# Covering a greasy groove with a charged rim on a PemK/MazF-family toxin

The surface this binder covers is a greasy patch with charged residues around its edge. It belongs to a type II toxin-antitoxin system toxin of the PemK/MazF family, whose members typically cut RNA. Every structure and every binding outcome described here was computed; none was measured.

Target sequence: MTSLSAGDVVWADFDPIRGSEQGGVRPAIVLTALEFHQVSAKAVVCPVTRNPGLWPTKIRLPETMKTQGFVLADQIRTLHRSERGFRFIEHAPDEVLADVRAIVGSILGISG

Starting binder sequence: DEGESASSRRVRRLKWRLLKVTFDMLEDEPIRKRVLKRAGISEERFERLYERYLNSDEDSVFDDPATKRAAMRLLEAFLEFMSKNQ

Co-folded model of the target and the binder:
């Protein structure tokens, strides 16, 4: 059993959804740190899809990863890890997590 | 197709999602105490913001400037908290 940390990629069940939310069982990148997971059963994640469509805030995953596709930074969610079937896949390169965080901050307009 | 209206609506929706993400995580008391301390927000002020959020939706929560400012402070503190591994 592997403890989860920020930058880990896991399978997770995103159903049920509302509106335009990305659904289904799919890979997701974890944004919350290991220490949060020691005191909470939850995690904050962004889903990965191979078919991003017209999503404006997508981040292409490096071809060196097992997980292929795009991180949908605007589909950020808090999920309960055990109820959503979290299963570890791999740890993403540090720049992937940094890119996700940068997009989220930019969309919020924190710098402006 | 990326006109001001569509782009603005996506930003508002993302802000609302982040607010929901934040409140869901702040149900966990150890996390809430650390985030509120970082934000300089009292428990009483947090409770008032949460009540306002519960009586709002993605359109109404950001229409009131005081509520918008408080929500953005909380969001910023939460994001900083996640980024610093605290």
């Amino acid at each position: 059993m592997t403890s989860l940390s920020a930058g880990d990629v896991v399978w997770a069940d995103f159903d049920p959804i509302r509106g335009s939310e990305q659904g289904g069982v799919r890979p997701a990148i974890v944004l919350t740190a290991l220490e949060f997971h020691q005191v909470s059963a939850k995690a904050v994640v962004c889903p990965v899809t191979r078919n991003p469509g017209l999503w404006p805030t997508k981040i292409r995953l490096p071809e060196t990863m097992k997980t292929q596709g795009f991180v949908l930074a605007d589909q950020i969610r808090t999920l309960h890890r055990s109820e959503r079937g979290f299963r570890f896949i791999e740890h993403a390169p540090d720049e992937v997590l940094a890119d996700v965080r940068a997009i989220v901050g930019s969309i919020l307009g924190i710098s402006g | 197709d990326e006109g001001e209206s569509a782009s603005s609506r996506r930003v508002r929706r993302l802000k609302w999602r982040l607010l929901k993400v934040t409140f869901d995580m702040l149900e966990d008391e150890p996390i809430r105490k650390r985030v509120l301390k970082r934000a300089g927000i009292s428990e009483e002020r947090f409770e008032r913001l949460y009540e306002r959020y519960l009586n709002s939706d993605e359109d109404s929560v950001f229409d009131d400037p005081a509520t918008k400012r408080a929500a953005m402070r909380l969001l910023e503190a939460f994001l900083e908290f996640m980024s610093k591994n605290q």

On the target, Phe36, Val39, Val44, Ile76, Val104, Ile107 and Leu108 supply most of the greasy surface, while Glu21, Glu35, Lys42, Asp74 and Arg101 bring charge to its surroundings. The binder is a small helical protein of 86 residues. Its first and fifth helices lie across the patch, and the start of its second helix reaches Val39 and Glu35. Each mutant below was compared with the incumbent, meaning the best design so far, which at the outset was the starting design.

## p.Leu18Val and p.Ile31Ala

The first mutant trimmed two greasy side chains. Leu18, in the binder's helix 1, packed against the target's Ile76, Val104 and Leu108. Ile31, at the start of helix 2, packed against the target's Val39.

The predicted outcome of the p.Leu18Val and p.Ile31Ala swaps was a loss of binding to the target, and the starting design remained the incumbent. Val18 kept only Leu108, and Ala31 touched Phe36 instead of Val39. The binder's Pro30 picked up Val39, but its Leu79 let go of Leu108. The likely reason is size: smaller side chains cover less greasy surface. The pair does not show which swap cost more.

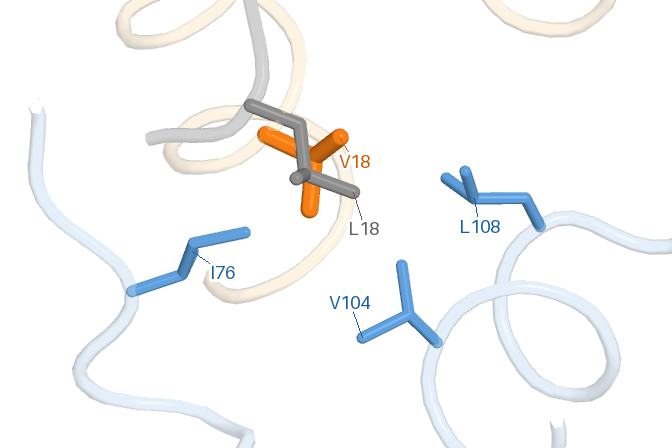
Close-up of p.Leu18Val, with the old side chain in gray, the new one in orange and the target's Ile76, Val104 and Leu108 in blue. Only one of the repeated predictions is pictured each time, with dashes for its possible hydrogen bonds; a bond that most other predictions lack is treated as absent in the text.

## p.Met25Leu and p.Leu79Tyr

Met25, in helix 1, packed on the target's Lys42 and Ala43. Leu79, in helix 5, packed on Val104 and Leu108. One swap exchanged two greasy side chains of similar size; the other brought in an aromatic ring with a hydroxyl group.

With p.Met25Leu and p.Leu79Tyr in place, interaction with the target was predicted to be favoured, and this mutant became the incumbent. Leu25 now packed on Phe36, Val44 and Thr78. Tyr79 held Val104 and Leu108, added Gly105 and Ile110, and its side chain hydrogen-bonded to the backbone of Arg101. Tyrosine probably helped by being both large and partly polar, though the two swaps were not separated.

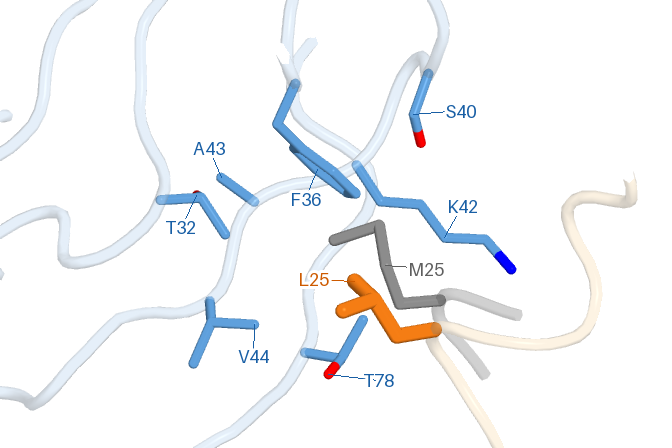
Close-up of p.Met25Leu with target residues including Phe36, Lys42, Val44 and Thr78.

## p.Leu25His and p.Glu76Asp

The next mutant revisited position 25, where the new leucine sat against the target's Phe36, Val44 and Thr78. It also shortened Glu76 in helix 5, which packed on Ile110, while keeping its negative charge.

As for p.Leu25His and p.Glu76Asp, the binder ended up far worse in predicted binding, and the incumbent stood. The model did not settle on a reliable placement, so there were no new contacts to compare. Histidine is more polar than leucine, which probably suited this greasy spot poorly.

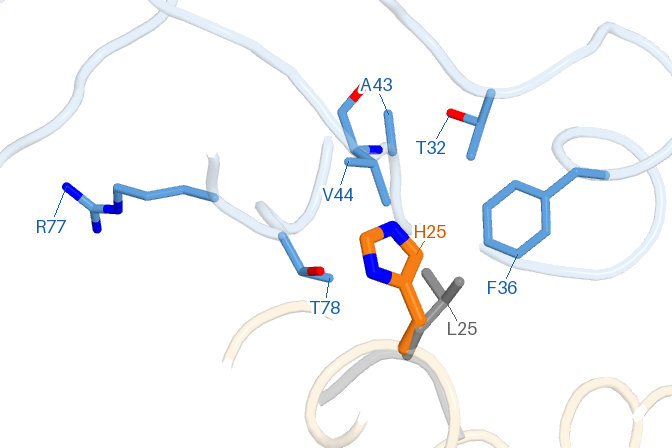
Close-up of p.Leu25His, laid onto the earlier design's pose, with target residues including Phe36, Val44 and Thr78.

## p.Met72Tyr and p.Met82Asp

Both methionines lay in helix 5. Met72 packed on the target's Leu108. Met82 packed on Leu31 and Val44, and its backbone hydrogen-bonded to Arg101.

Under p.Met72Tyr and p.Met82Asp, the interface with the target was predicted to become much weaker, so the incumbent was kept. No dependable arrangement of the new side chains emerged. A plausible cause is the negative charge that aspartate placed beside Leu31 and Val44, though the tyrosine may have contributed.

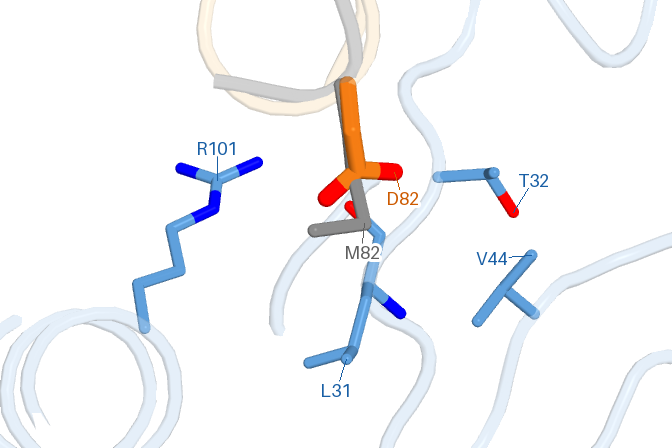
Close-up of p.Met82Asp, laid onto the earlier design's pose, with the target's Leu31, Thr32, Val44 and Arg101.

## p.Val11Pro and p.Phe78Tyr

Val11, within helix 1, made only marginal contact with the target's Ile107. Phe78, in helix 5, packed on Val44. The first swap introduced a proline into a helix; the second added a hydroxyl group to an aromatic ring.

The predicted outcome of p.Val11Pro and p.Phe78Tyr was a large loss of binding to the target, and the incumbent did not change. The new interface could not be modelled with confidence. Proline tends to disrupt helices, so damage to helix 1 is a reasonable suspicion, but the tyrosine cannot be cleared.

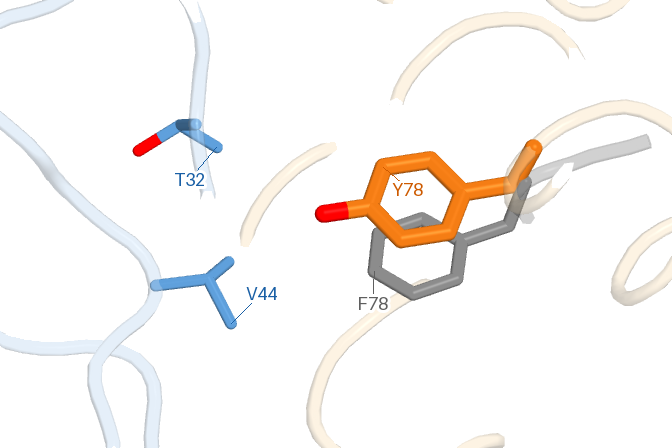
Close-up of p.Phe78Tyr with the target's Thr32 and Val44.

## p.Arg17His and p.Phe78Leu

Arg17, in helix 1, formed a salt bridge with the target's Glu21, hydrogen-bonded through its side chain to the backbone of Asp74, and packed on Gln75 and Ile76. Phe78 came up again, still packed on Val44, this time to be replaced by a greasy side chain without a ring.

With p.Arg17His and p.Phe78Leu, interaction with the target was predicted to be disfavoured, and the incumbent held its place. His17 hydrogen-bonded to the backbone of Ile76 and packed on that residue, but the salt bridge was gone. Leu78 touched Phe36 rather than Val44. Histidine is shorter than arginine and less reliably charged, which may explain part of the loss.

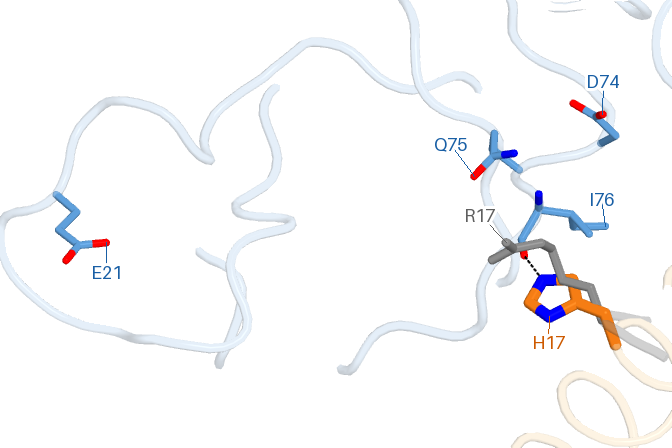
Close-up of p.Arg17His with the target's Glu21, Asp74, Gln75 and Ile76.

## p.Leu14Gln and p.Lys15Arg

These neighbours sat in helix 1. Leu14 packed on the target's Asp74 and Ile107, and Lys15 packed on Ile107 and Leu108. One swap traded a greasy side chain for a polar one; the other kept the positive charge.

As for p.Leu14Gln and p.Lys15Arg, the binder ended up binding better by prediction, and the mutant became the new incumbent. Gln14 kept both earlier contacts and gained a hydrogen bond to Asp74. Arg15 also kept its packing, and its side chain now hydrogen-bonded to the backbone of Ile107. Arg17 lost its packing on Ile76. The gain probably came from adding polar bonds without giving up local packing, but the credit cannot be divided.

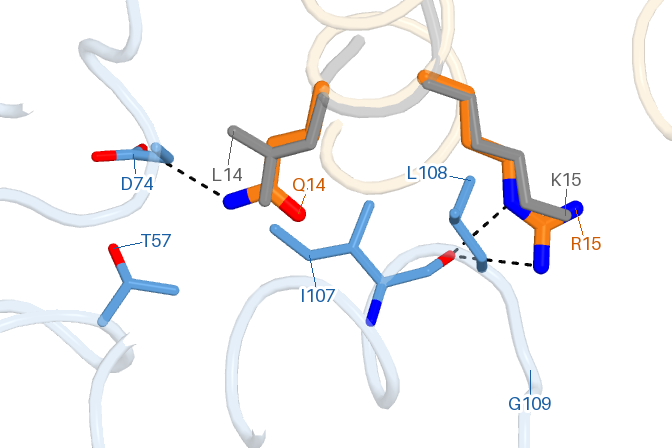
Close-up of p.Leu14Gln and p.Lys15Arg with the target's Thr57, Asp74, Ile107, Leu108 and Gly109.

## p.Ser7Ala and p.Leu74Phe

Neither residue had a steady contact with the target. Ser7 lay in helix 1 and Leu74 in helix 5. The swaps removed a hydroxyl group from one and put an aromatic ring on the other.

Under p.Ser7Ala and p.Leu74Phe, the interface with the target was predicted to become weaker, and the incumbent was retained. Ala7 and Phe74 still touched nothing on the target, while the binder's Ile31 gained packing on Ser40. The contacts do not explain this result.

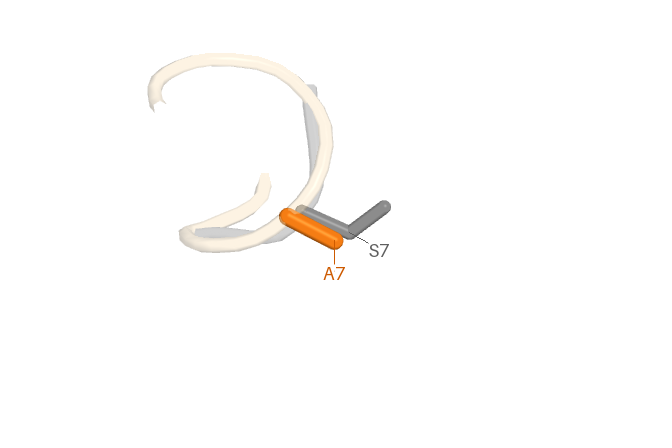
Close-up of p.Ser7Ala, where no target residue is close enough to be drawn.

## p.Ile31Asn and p.Phe81Trp

Ile31, at the start of helix 2, now packed on the target's Phe36 and Val39. Phe81, in helix 5, also packed on Phe36. The mutant put a polar side chain at the first position and a larger aromatic one at the second.

The predicted outcome of p.Ile31Asn and p.Phe81Trp was a large loss of binding to the target, leaving the incumbent in place. The modelled interface was too uncertain to yield new contacts. Asparagine's polarity was probably a poor match for Phe36 and Val39; whether the bulkier tryptophan also hurt is unresolved.

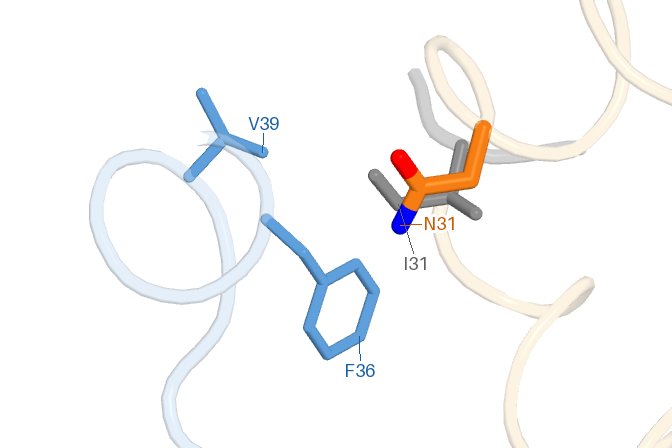
Close-up of p.Ile31Asn with the target's Phe36 and Val39.

## p.Val21Gln and p.Asp28Asn

Val21, in helix 1, packed on the target's Val44, Ile76 and Arg77, and its backbone hydrogen-bonded to Thr78. Asp28, in the loop after that helix, hydrogen-bonded to Ser40. Glutamine is longer and polar; asparagine is close to aspartate in size but uncharged.

With p.Val21Gln and p.Asp28Asn, interaction with the target was predicted to be strongly disfavoured, and the incumbent went forward unchanged. The contacts of the new residues could not be assigned. A polar side chain among Val44 and Ile76 is the likelier problem, although the lost charge at position 28 may also have mattered.

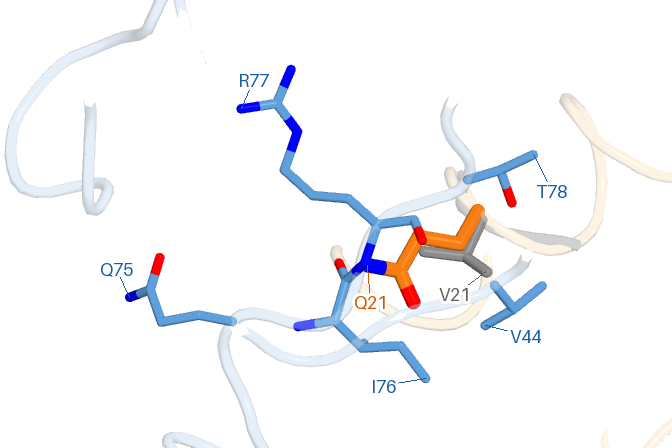
Close-up of p.Val21Gln, laid onto the earlier design's pose, with the target's Val44, Gln75, Ile76, Arg77 and Thr78.

## p.Arg17Phe and p.Asp28His

Arg17 still held its salt bridge with the target's Glu21, its side-chain hydrogen bond to the backbone of Asp74, and its packing on Gln75. Asp28 still hydrogen-bonded to Ser40. This mutant replaced the first with an uncharged aromatic residue and the second with histidine.

As for p.Arg17Phe and p.Asp28His, the binder ended up far worse in predicted binding, so the incumbent was not replaced. Once more, no trustworthy contacts could be read from the model. Phenylalanine cannot form a salt bridge with Glu21, which probably contributed.

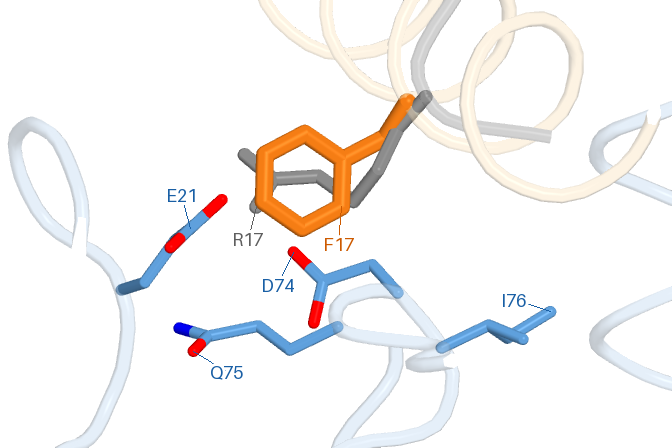
Close-up of p.Arg17Phe with the target's Glu21, Asp74, Gln75 and Ile76.

## p.Asp24Leu and p.Glu76Asn

Asp24, in helix 1, packed on the target's Thr78, and its backbone hydrogen-bonded to Lys42. Glu76, in helix 5, grazed Ile110. Both swaps removed a negative charge.

Under p.Asp24Leu and p.Glu76Asn, the interface with the target was predicted to become much weaker, and the incumbent survived. The placement of the mutant was too unsure to compare contacts. Losing negative charge near Lys42 may have hurt, but the pair leaves the source open.

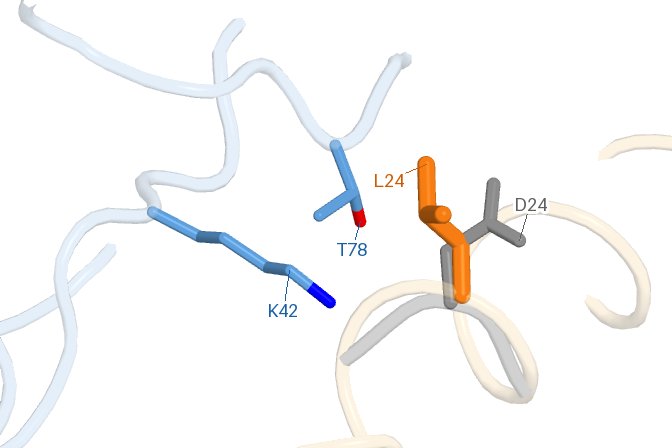
Close-up of p.Asp24Leu, laid onto the earlier design's pose, with the target's Lys42 and Thr78.

## p.Met72Lys and p.Asn85Asp

Met72 packed on the target's Leu108. Asn85, in the loop after helix 5, packed on Ala33 and hydrogen-bonded to Arg101. Each swap introduced a charge, positive at 72 and negative at 85.

The predicted outcome of p.Met72Lys and p.Asn85Asp was a large loss of binding to the target, and the incumbent stayed. Lys72 hydrogen-bonded through its side chain to the backbone of Leu108 but no longer packed there. Asp85 made only faint contact with Ala33, Glu35 and Arg101. Elsewhere, Arg17 gained packing on Ile76 and Arg15 lost Leu108. Replacing a greasy side chain with a charged one beside Leu108 probably carried a cost.

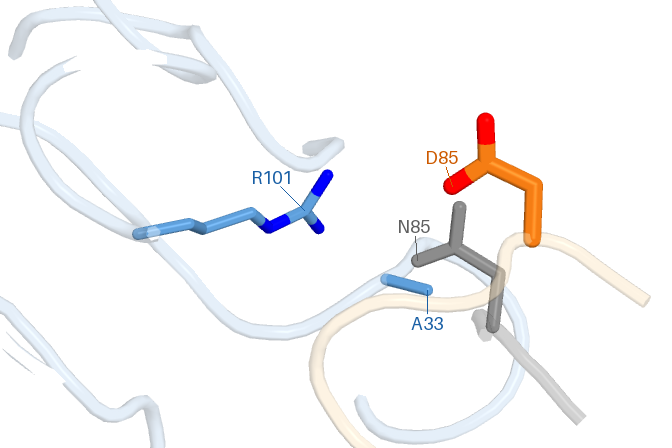
Close-up of p.Asn85Asp with the target's Ala33 and Arg101.

## p.Val11Met and p.Tyr79Asp

Val11 still only brushed the target's Ile107. Tyr79 packed on Val104, Gly105, Leu108 and Ile110, with its side chain hydrogen-bonded to the backbone of Arg101. The swaps lengthened the first side chain and replaced the second with a small, negatively charged one.

With p.Val11Met and p.Tyr79Asp, interaction with the target was predicted to be strongly disfavoured, and the incumbent remained. Met11 did pack on Ile107, but Asp79 kept only Leu108, and Arg15 lost its packing there. The likeliest reason is that aspartate is too small and too charged to replace tyrosine's broad contact.

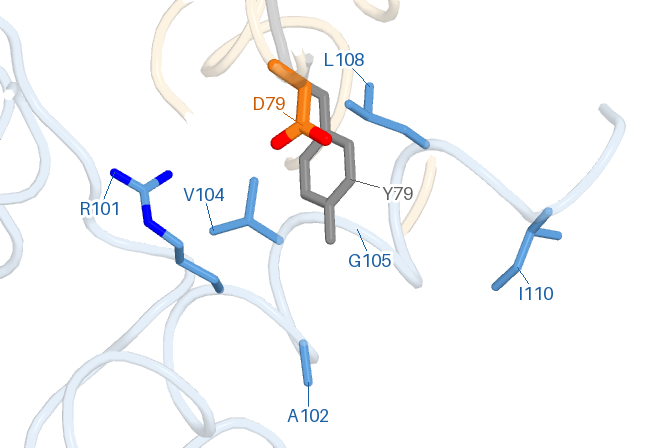
Close-up of p.Tyr79Asp with target residues including Arg101, Val104, Gly105, Leu108 and Ile110.

## p.Arg15His and p.Met82Arg

Arg15 packed on the target's Ile107 and Leu108, and its side chain hydrogen-bonded to the backbone of Ile107. Met82 packed on Leu31, Thr32 and Val44, with its backbone hydrogen-bonded to Arg101. The mutant gave position 15 a shorter side chain and position 82 a positive charge.

As for p.Arg15His and p.Met82Arg, the binder ended up far worse in predicted binding, and the incumbent was carried on. The new contacts could not be resolved. Arginine at 82 probably fitted badly, being charged in a greasy setting and close to the target's own Arg101.

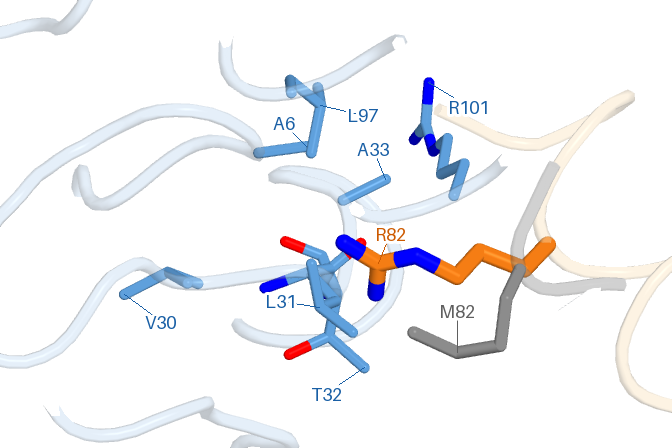
Close-up of p.Met82Arg, laid onto the earlier design's pose, with target residues including Leu31, Thr32, Ala33 and Arg101.

## p.Glu80Arg and p.Met82Ile

Glu80, in helix 5, had no steady contact with the target. Met82 had the same contacts as before: Leu31, Thr32 and Val44 by packing, and Arg101 through its backbone. One swap reversed a charge; the other kept a greasy side chain but changed its shape.

Under p.Glu80Arg and p.Met82Ile, the interface with the target was predicted to become stronger, and the mutant became the incumbent. Arg80 still touched nothing. Ile82 kept Val44 and the backbone bond to Arg101 but lost Leu31 and Thr32. Arg17 gained a hydrogen bond to Ser20, and the backbone of Lys84 gained one to Arg101. Those new polar bonds may account for the gain, but the contacts do not show which swap produced it.

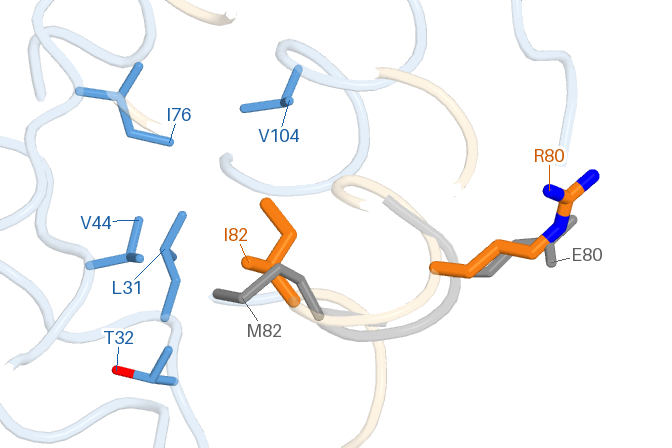
Close-up of p.Met82Ile and p.Glu80Arg with the target's Leu31, Thr32, Val44, Ile76 and Val104.

## The best design

That last incumbent was the best design overall, with predicted binding far better than the start. It carried p.Leu14Gln, p.Lys15Arg, p.Met25Leu, p.Leu79Tyr, p.Glu80Arg and p.Met82Ile.

Best binder sequence: DEGESASSRRVRRQRWRLLKVTFDLLEDEPIRKRVLKRAGISEERFERLYERYLNSDEDSVFDDPATKRAAMRLLEAFYRFISKNQ

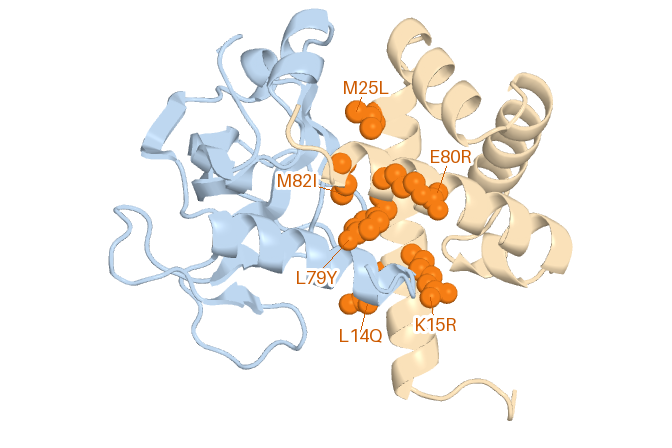
The whole final complex, with the target in pale blue, the binder in pale orange and the side chains that differ from the start shown as orange spheres.

## What this target wants from a binder

The predictions favored greasy side chains over the center of the patch. In the best design, binder residues Leu18, Val21, Leu25, Ile31, Met72, Phe78, Phe81 and Ile82 did this work against target residues such as Phe36, Val44, Ile76 and Leu108. Polar or charged replacements at 21, 25, 31, 72 and 82 all came with losses, as did trimming at 18 and 31. Phe78 was best left alone, since mutants with tyrosine or leucine there both did worse. Every one of these swaps was tested with a partner, so each lesson is a tendency.

Position 79 favored a large, partly polar aromatic: tyrosine appeared in a gain, aspartate in a large loss.

Around the edge, the predictions favored polar and charged side chains matched to their neighbors. Glutamine at 14 faced Asp74, and arginine at 15 reached the backbone of Ile107. Arginine at 17 met acidic residues, and both of its replacements accompanied losses. Acids at 24 and 28 suited the area near Lys42 and Ser40, and the mutants that changed them fared much worse. Glu76 also seemed worth keeping, though its contact was small and its partners may have caused the losses.

The things to avoid were charge in the greasy center, proline within helix 1, and the assumption that residues away from the target are free to change. The mutant with swaps at 7 and 74 lost predicted binding without touching the target at either position.